The target is a TF-B3 domain-containing protein from Prunus, and the sequence shown may be one domain of it. B3 domains are best known as DNA-binding modules of plant transcription factors.

Target sequence: MAAPFERRLTETDTVGKLSLPIEWLRILPPIEQGSHEVKIYVSDGLGFYEFRCSTIKMGRYRKPFLQPEDWLKFVDHKGLKVGDKIILDSEPNDFIGSHFRIRAQKFNHEENKWVDV

The binder is a 71-residue minibinder that meets the target mainly through its first and third helices. Each variant below is built on the baseline, meaning the best design so far, and a swap is kept only when it yields a new baseline.

Starting binder: NNESPAEEEARAERIIPAIIELLREIRRVLGMGQSEAEDRAIIRELRKYTPRQLEGLGLEVFIELKRLERQ

In silico complex, binder last:
């Protein structure tokens, strides 16, 4: 079981791709021979999303990212802005092997706490 | 999981309609008709599953829809 990826969104995250930690190369499904990307299927407990995940070379390292076309649909759907939070997680499921779960949160200043959207 | 029974029930009540919508979309892609009676029968079957099982099933149906849309 991998640790969740938690991130406070930057301006770049709200208009471009979503970069994932390098450690997620071991969590994501392998990129099949002849392909430049892998698809992951994610639930937020209500809806379902398809994210294409690719890698980009950063000097000597490769870093995974969610392609902007898929990621920005989620950003728009949830109304996410700079400073909002996401938590991306991997967990087992009874009907299919591992699947991914995402939570989007906005800070509620009146209650001084993060709220799922 | 730390959900109360009421929270678990509420989650299932949201997931089941999402699955029905996915199945309706699959029927549209395949050129099939819609049936309220079939939908009600499927809902009755889906209520036999836990919310976690329903999430997994919904993902499976979603993956199949995406496969069909690529054809």

The site is formed by two stretches of the target. One runs from K39 to E50, with Y41, V42, S43, F48 and Y49 on strands and G45, L46 and G47 in a loop. The other runs from N93 to R103, with D94 and F95 in a loop and I96, H99, F100 and R101 on strands. The surface is therefore mixed: greasy and aromatic around Y41, F48 and F95, but charged at K39, E50 and R101, with E91 nearby.

In the starting model, binder L59 and F62 on helix 3 cover much of the greasy patch, and binder E55 forms a salt bridge with target R101. On helix 1, binder R14 lies against target L46 and L22 against target F48. The structures are predicted models, and every change in binding is likewise computed, not measured at the bench.

## Variant 1: L57Y

Binder L57 sits on helix 3, where it makes only slight contact with target F95. The swap trades an aliphatic side chain for a larger aromatic one that carries a hydroxyl.

Predicted binding is reduced, so L57 stays in the baseline.

Y57 has no lasting contact with the target in the model. Binder Y49 also leaves F95, and the backbone of binder R52 loses its hydrogen bond to N93, while I19 gains contact with F48. The weakened hold around F95 and N93 may account for the decrease.

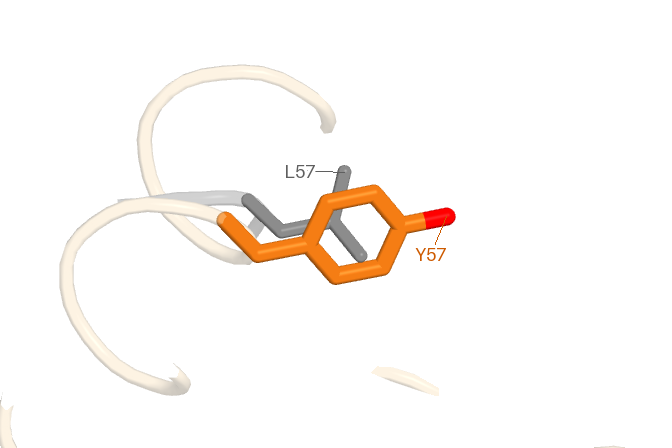
Close-up of L57Y, with the old side chain in gray and the new one in orange; no target residue (blue) is close enough to be drawn. Only one of the repeated predictions is pictured each time, with dashes for its possible hydrogen bonds; some don't hold up in repeat predictions, and the text doesn't count them.

## Variant 2: R14Y + R52N + K66I

Three swaps arrive together. On helix 1, binder R14 packs against target L46. On helix 3, R52 forms a salt bridge with E91 and a backbone hydrogen bond to N93, though it also lies near the like-charged R101. K66, further along that helix, lightly touches Y41 and E50.

Predicted affinity decreases by a wide margin, and the baseline is unchanged.

The model no longer places this binder reliably, so there are no new contacts to interpret. Replacing R52 with neutral asparagine removes the charge that paired with E91, which may contribute, but the three swaps cannot be separated.

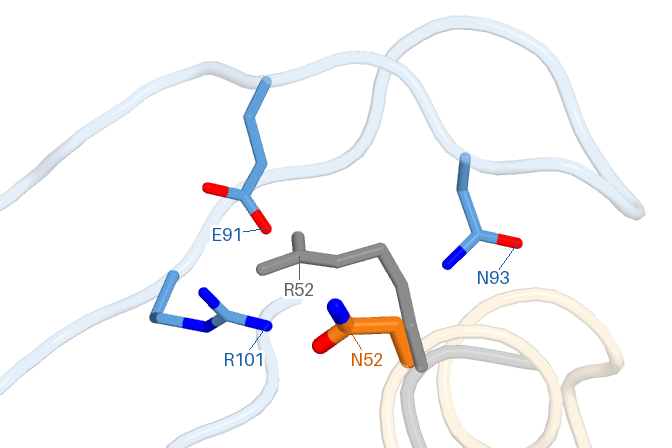
Close-up of R52N, with the variant laid onto the earlier design's pose, beside target residues E91, N93 and R101.

## Variant 3: A18Q + L59I + E60A

Binder A18, on helix 1, just grazes target L46 and F48. L59, on helix 3, is a central contact, packing on Y41, V42, S43, F48, I96 and H99. Its neighbor E60 rests against I96.

Here predicted binding is improved by a large step. All three swaps carry forward into a new baseline.

Q18 now forms a side-chain hydrogen bond to the backbone of L46. I59 keeps its contacts except the one to I96, which A60 still touches. Elsewhere, the backbone of binder G56 takes up a hydrogen bond to N93 as R52 gives up its own, R52 moves out of range of R101, K66 packs on Y41, and R70 hydrogen-bonds to Y41. The new polar contact from Q18 is a plausible contributor, but no single swap can be credited.

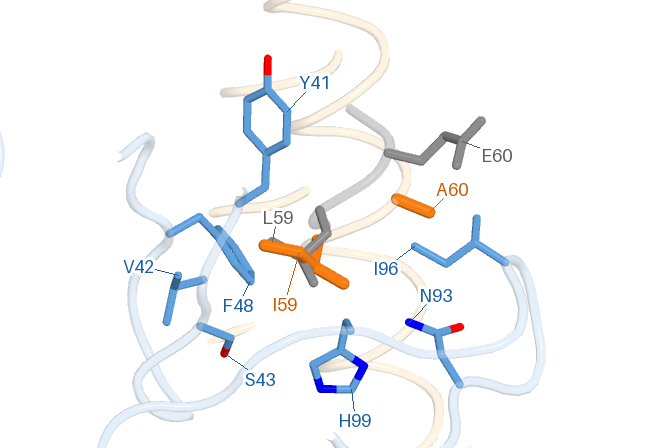
Close-up of L59I and E60A, with target residues Y41, V42, S43, F48, N93, I96 and H99.

## Variant 4: Q18H

This swap revisits position 18 alone. In the baseline, binder Q18 hydrogen-bonds to the backbone of target L46. Histidine is also polar but has an aromatic ring.

Predicted affinity holds level, and Q18 remains in the baseline.

H18 packs against L46 without the hydrogen bond. The packing perhaps makes up for the lost polar contact.

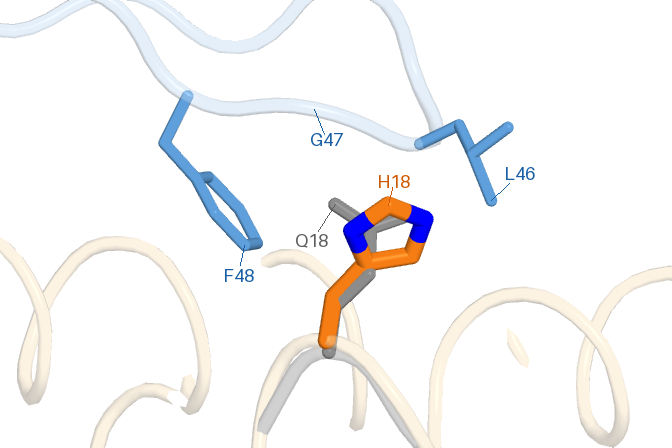
Close-up of Q18H, with target residues L46, G47 and F48.

## Variant 5: L22F

Binder L22 lies on helix 1 against target F48. The swap keeps the position greasy but puts an aromatic ring there.

The prediction is for improved binding, and F22 joins the baseline.

F22 still packs on F48, and binder Q18 now packs there too. Since this swap stands alone, the gain belongs to it; the larger aromatic side chain probably suits the target's own aromatic residue.

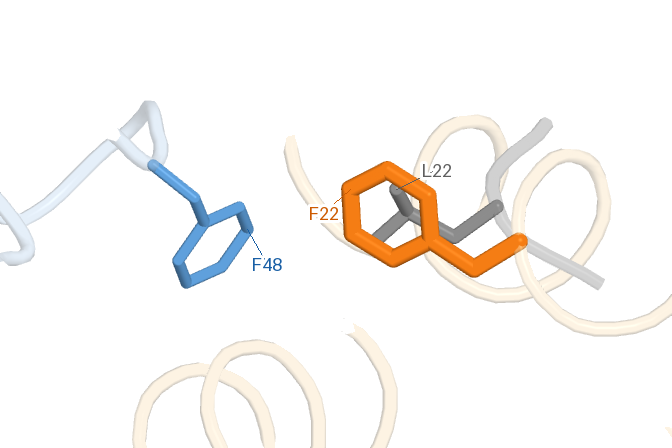
Close-up of L22F, with target residue F48.

## Variant 6: Q18A + F22I + Y49H

Two of these swaps are on helix 1. Binder Q18 hydrogen-bonds to the backbone of target L46 and packs on F48, while F22 also packs on F48. The third, Y49, is in a binder loop and lightly touches F95.

Predicted binding is strongly reduced, and none of the three is kept.

A18 only grazes L46 and F48, I22 still packs on F48, and H49 has no lasting contact. Binder E55 also loses its packing on G45 and R101, and R11 its packing on L46, although I15 gains G45. Losing both the polar contact at 18 and the aromatic ring at 22 could explain much of this, but the swaps were not tested apart.

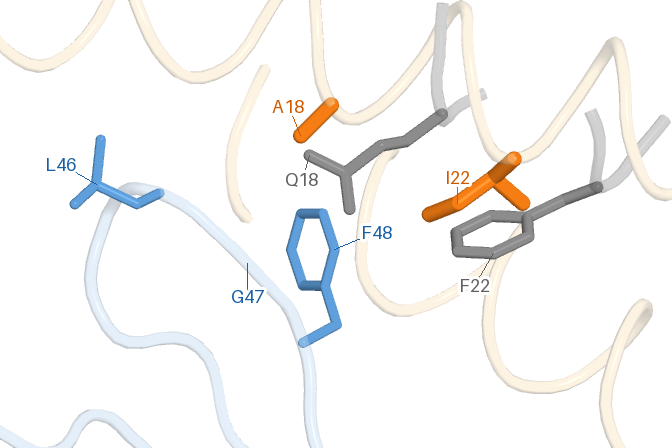
Close-up of Q18A and F22I, with target residues L46, G47 and F48.

## Variant 7: Q18W + L57V

Binder Q18 again starts with its hydrogen bond to the backbone of L46 and its packing on F48. L57, on helix 3, packs on target F95. One swap adds a great deal of bulk, and the other trims an aliphatic side chain.

The computed result is a large drop in affinity, so the baseline stands.

W18 keeps the hydrogen bond and packs on L46, G47 and F48, and V57 still packs on F95. Yet binder R11 comes away from L46, and E55 loses its packing on S43 and G45. Tryptophan's size may disturb these neighbors, though L57V changed at the same time.

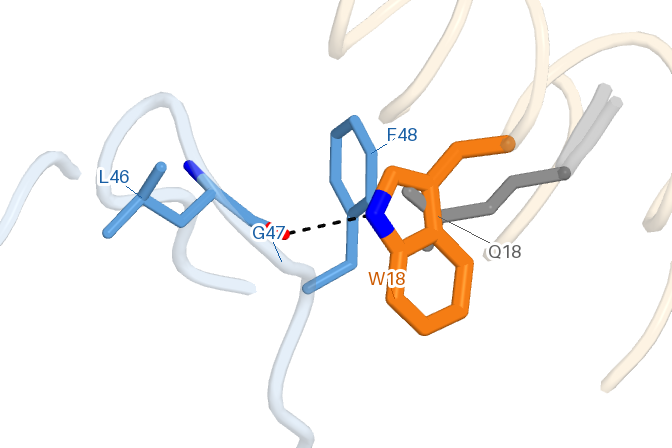
Close-up of Q18W, with target residues L46, G47 and F48.

## Variant 8: A60F

Binder A60, on helix 3, makes light contact with target F95 and I96. Phenylalanine offers far more greasy surface to the same two residues.

Predicted binding is reduced, and A60 stays.

F60 does pack on both F95 and I96, so the contacts do not explain the decrease. More contact at this position is not enough to help.

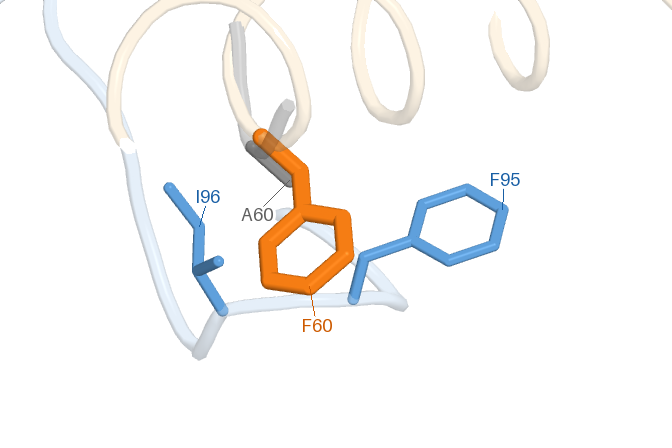
Close-up of A60F, with target residues F95 and I96.

## Variant 9: R14L + A60G + I63M

Binder R14 packs on target L46 from helix 1. On helix 3, A60 lightly touches F95 and I96, and I63 packs on Y41.

Predicted affinity decreases, and all three swaps are dropped.

L14 makes only slight contact with L46, G60 touches I96 alone, and M63 still packs on Y41. Binder E55 also loses its packing on R101. The thinner contact at positions 14 and 60 may matter, but the combination hides each swap's share.

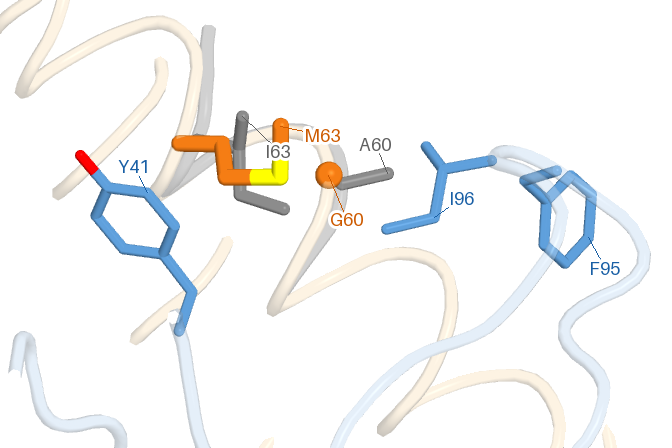
Close-up of I63M and A60G, with target residues Y41, F95 and I96.

## Variant 10: Y49W + Q53F

Both positions lie near target F95. Binder Y49, in a loop, touches it lightly, and Q53, on helix 3, lightly touches D94 and F95. The swaps bring in two large aromatic side chains.

Predicted binding falls sharply, leaving the baseline as it was.

F53 packs on F95, as does binder A60, but W49 has no lasting contact. Meanwhile binder E55 loses its packing on R101 and comes close to the like-charged E91. That repulsion may outweigh the added aromatic contact, whichever swap causes it.

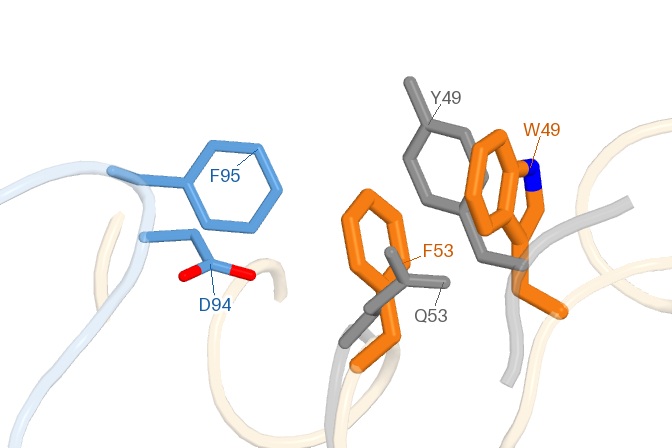
Close-up of Q53F and Y49W, with target residues D94 and F95.

## Variant 11: Q18N + F62D

Binder Q18 holds the backbone of target L46 and packs on F48. F62, on helix 3, packs on Y41, F48, Y49 and E50. One swap shortens a polar side chain; the other replaces an aromatic ring with a negative charge.

Predicted affinity decreases greatly, and neither swap is kept.

The model finds no dependable placement for this variant, so its contacts cannot be read. An aspartate among aromatic residues and near negatively charged E50 is a likely problem, but Q18N was present too.

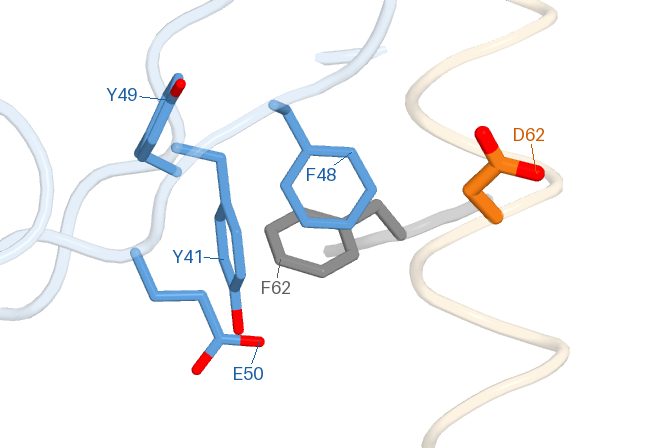
Close-up of F62D, with target residues Y41, F48, Y49 and E50.

## Variant 12: R14D + E55R + L57I

Binder R14 packs on target L46, and L57 packs on F95. Between the two stretches of the site, E55 hydrogen-bonds to S43, packs on S43, G45 and R101, and forms a salt bridge with R101. Two of the three swaps reverse a charge.

Predicted binding is far weaker, and the baseline does not change.

D14 still packs on L46 and I57 on F95. R55 packs on G45 and R101 and pairs with E91, but it now faces R101 with the same charge. Trading attraction for repulsion there is a reasonable explanation, though not one isolated by this variant.

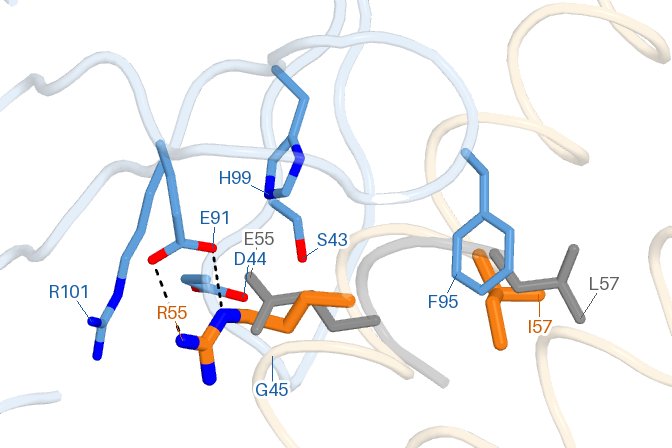
Close-up of E55R and L57I, with target residues S43, D44, G45, E91, F95, H99 and R101.

## Variant 13: I59F

Binder I59 packs on target Y41, V42, S43, F48 and H99 from helix 3. This single swap replaces it with a bulkier aromatic side chain.

Predicted affinity decreases by a large amount, so I59 is retained.

F59 reaches the same five residues. The losses are around it: binder E55 gives up its hydrogen bond and packing with S43 and comes close to E91, while R11 leaves L46. The larger ring probably crowds a position that isoleucine fills well.

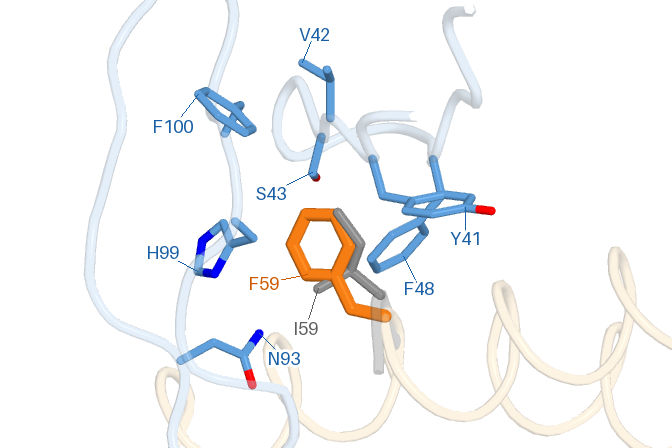
Close-up of I59F, with target residues Y41, V42, S43, F48, N93, H99 and F100.

## Variant 14: R70K

Binder R70 lies near the end of helix 3. It forms a salt bridge with target E50 and a hydrogen bond to Y41, and packs on K39 despite the like charge. Lysine keeps the positive charge.

Predicted binding is unchanged, and R70 stays in the baseline.

K70 has no lasting contact with the target. The contacts of R70 therefore seem to add little to the predicted binding.

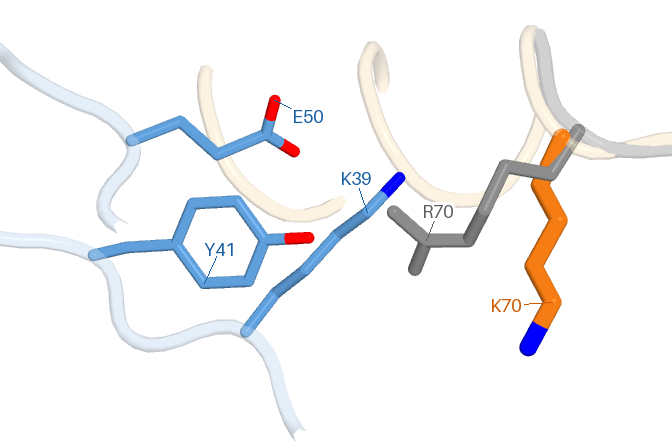
Close-up of R70K, with target residues K39, Y41 and E50.

## Variant 15: E55W

Position 55 is now tested alone. Binder E55 has its salt bridge with target R101, its hydrogen bond to S43, and packing on S43, G45 and R101. Tryptophan is larger and uncharged.

Predicted binding is severely reduced, and E55 remains.

W55 keeps the hydrogen bond to S43 and packs on S43, D44, G45 and R101. What it cannot keep is the salt bridge, and the missing negative charge opposite R101 is the likeliest cause. Binder F62 also loses its packing on E50.

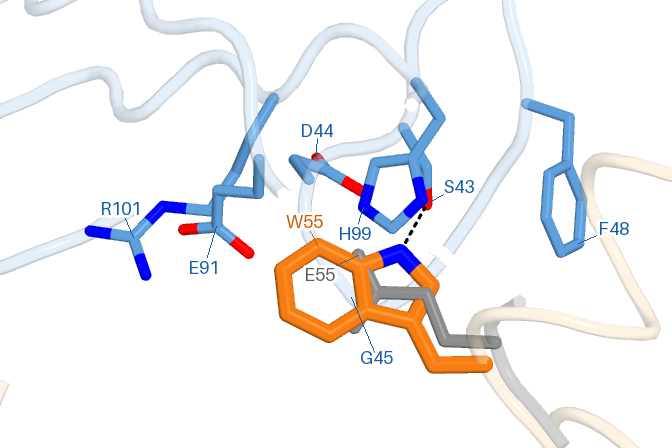
Close-up of E55W, with target residues S43, D44, G45, F48, E91, H99 and R101.

## Variant 16: R14V + L57Y

Binder R14 packs on target L46, and L57 packs on F95. The first swap replaces a long charged side chain with a compact greasy one. The second brings back the tyrosine of the first variant, now on a changed background.

Predicted affinity increases, and both swaps enter the baseline.

V14 packs on L46, and Y57 packs on F95, a contact it lacked in the first variant. A greasy side chain plausibly suits L46, but the pair was not split, so neither swap earns the credit alone.

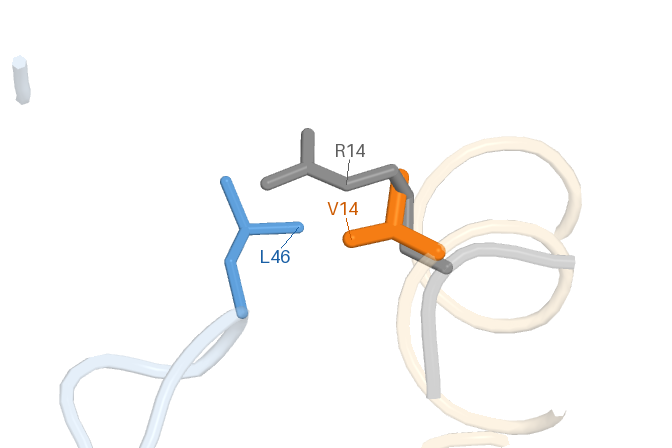
Close-up of R14V, with target residue L46.

## The best design and what the target wants

This last baseline is the best design overall, with predicted binding far better than the start. It carries R14V, A18Q, L22F, L57Y, L59I and E60A.

Final binder: NNESPAEEEARAEVIIPQIIEFLREIRRVLGMGQSEAEDRAIIRELRKYTPRQLEGYGIAVFIELKRLERQ

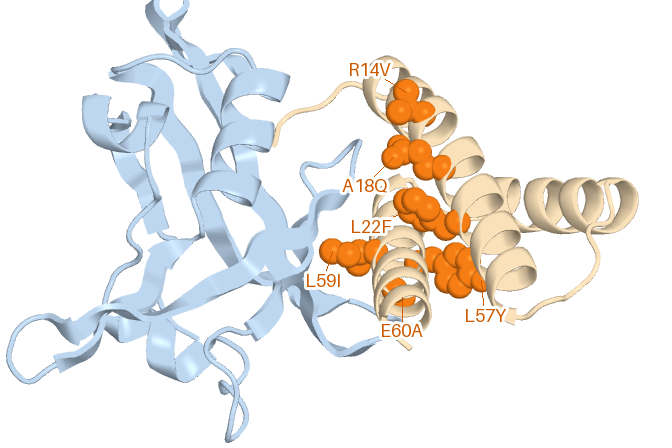
The whole final complex, with the target in pale blue, the binder in pale orange, and the side chains that differ from the start as orange spheres.

The predictions favor a greasy core on helix 3 flanked by well-placed polar contacts. Position 59 favors isoleucine against Y41, V42, S43, F48 and H99; phenylalanine, tested alone, is much worse. Position 62 holds an aromatic ring over Y41, F48 and Y49, and a negative charge there is best avoided, although aspartate was tried only alongside another swap.

Position 55 favors glutamate, which pairs with R101 and hydrogen-bonds to S43. Tryptophan alone costs a great deal, and arginine fares badly in a group.

On helix 1, position 22 favors phenylalanine against F48, the clearest single gain. Position 18 suits a polar side chain that can meet L46: glutamine and histidine come out level, while alanine, asparagine and tryptophan appear only in losing combinations. Position 14 accepts valine against L46, but its share of the final gain is unknown.

Near F95 and I96, extra bulk is a risk. Position 60 does better with alanine than with phenylalanine, and large aromatics at 49 and 53 together do poorly. Position 57 is unsettled, since tyrosine lowers predicted binding in the starting design yet belongs to the best one. At position 70, arginine and lysine are equivalent.

The broader lesson is that added contact does not guarantee a gain. The predictions favor side chains that fit their place and leave the pairing of E55 with R101 intact.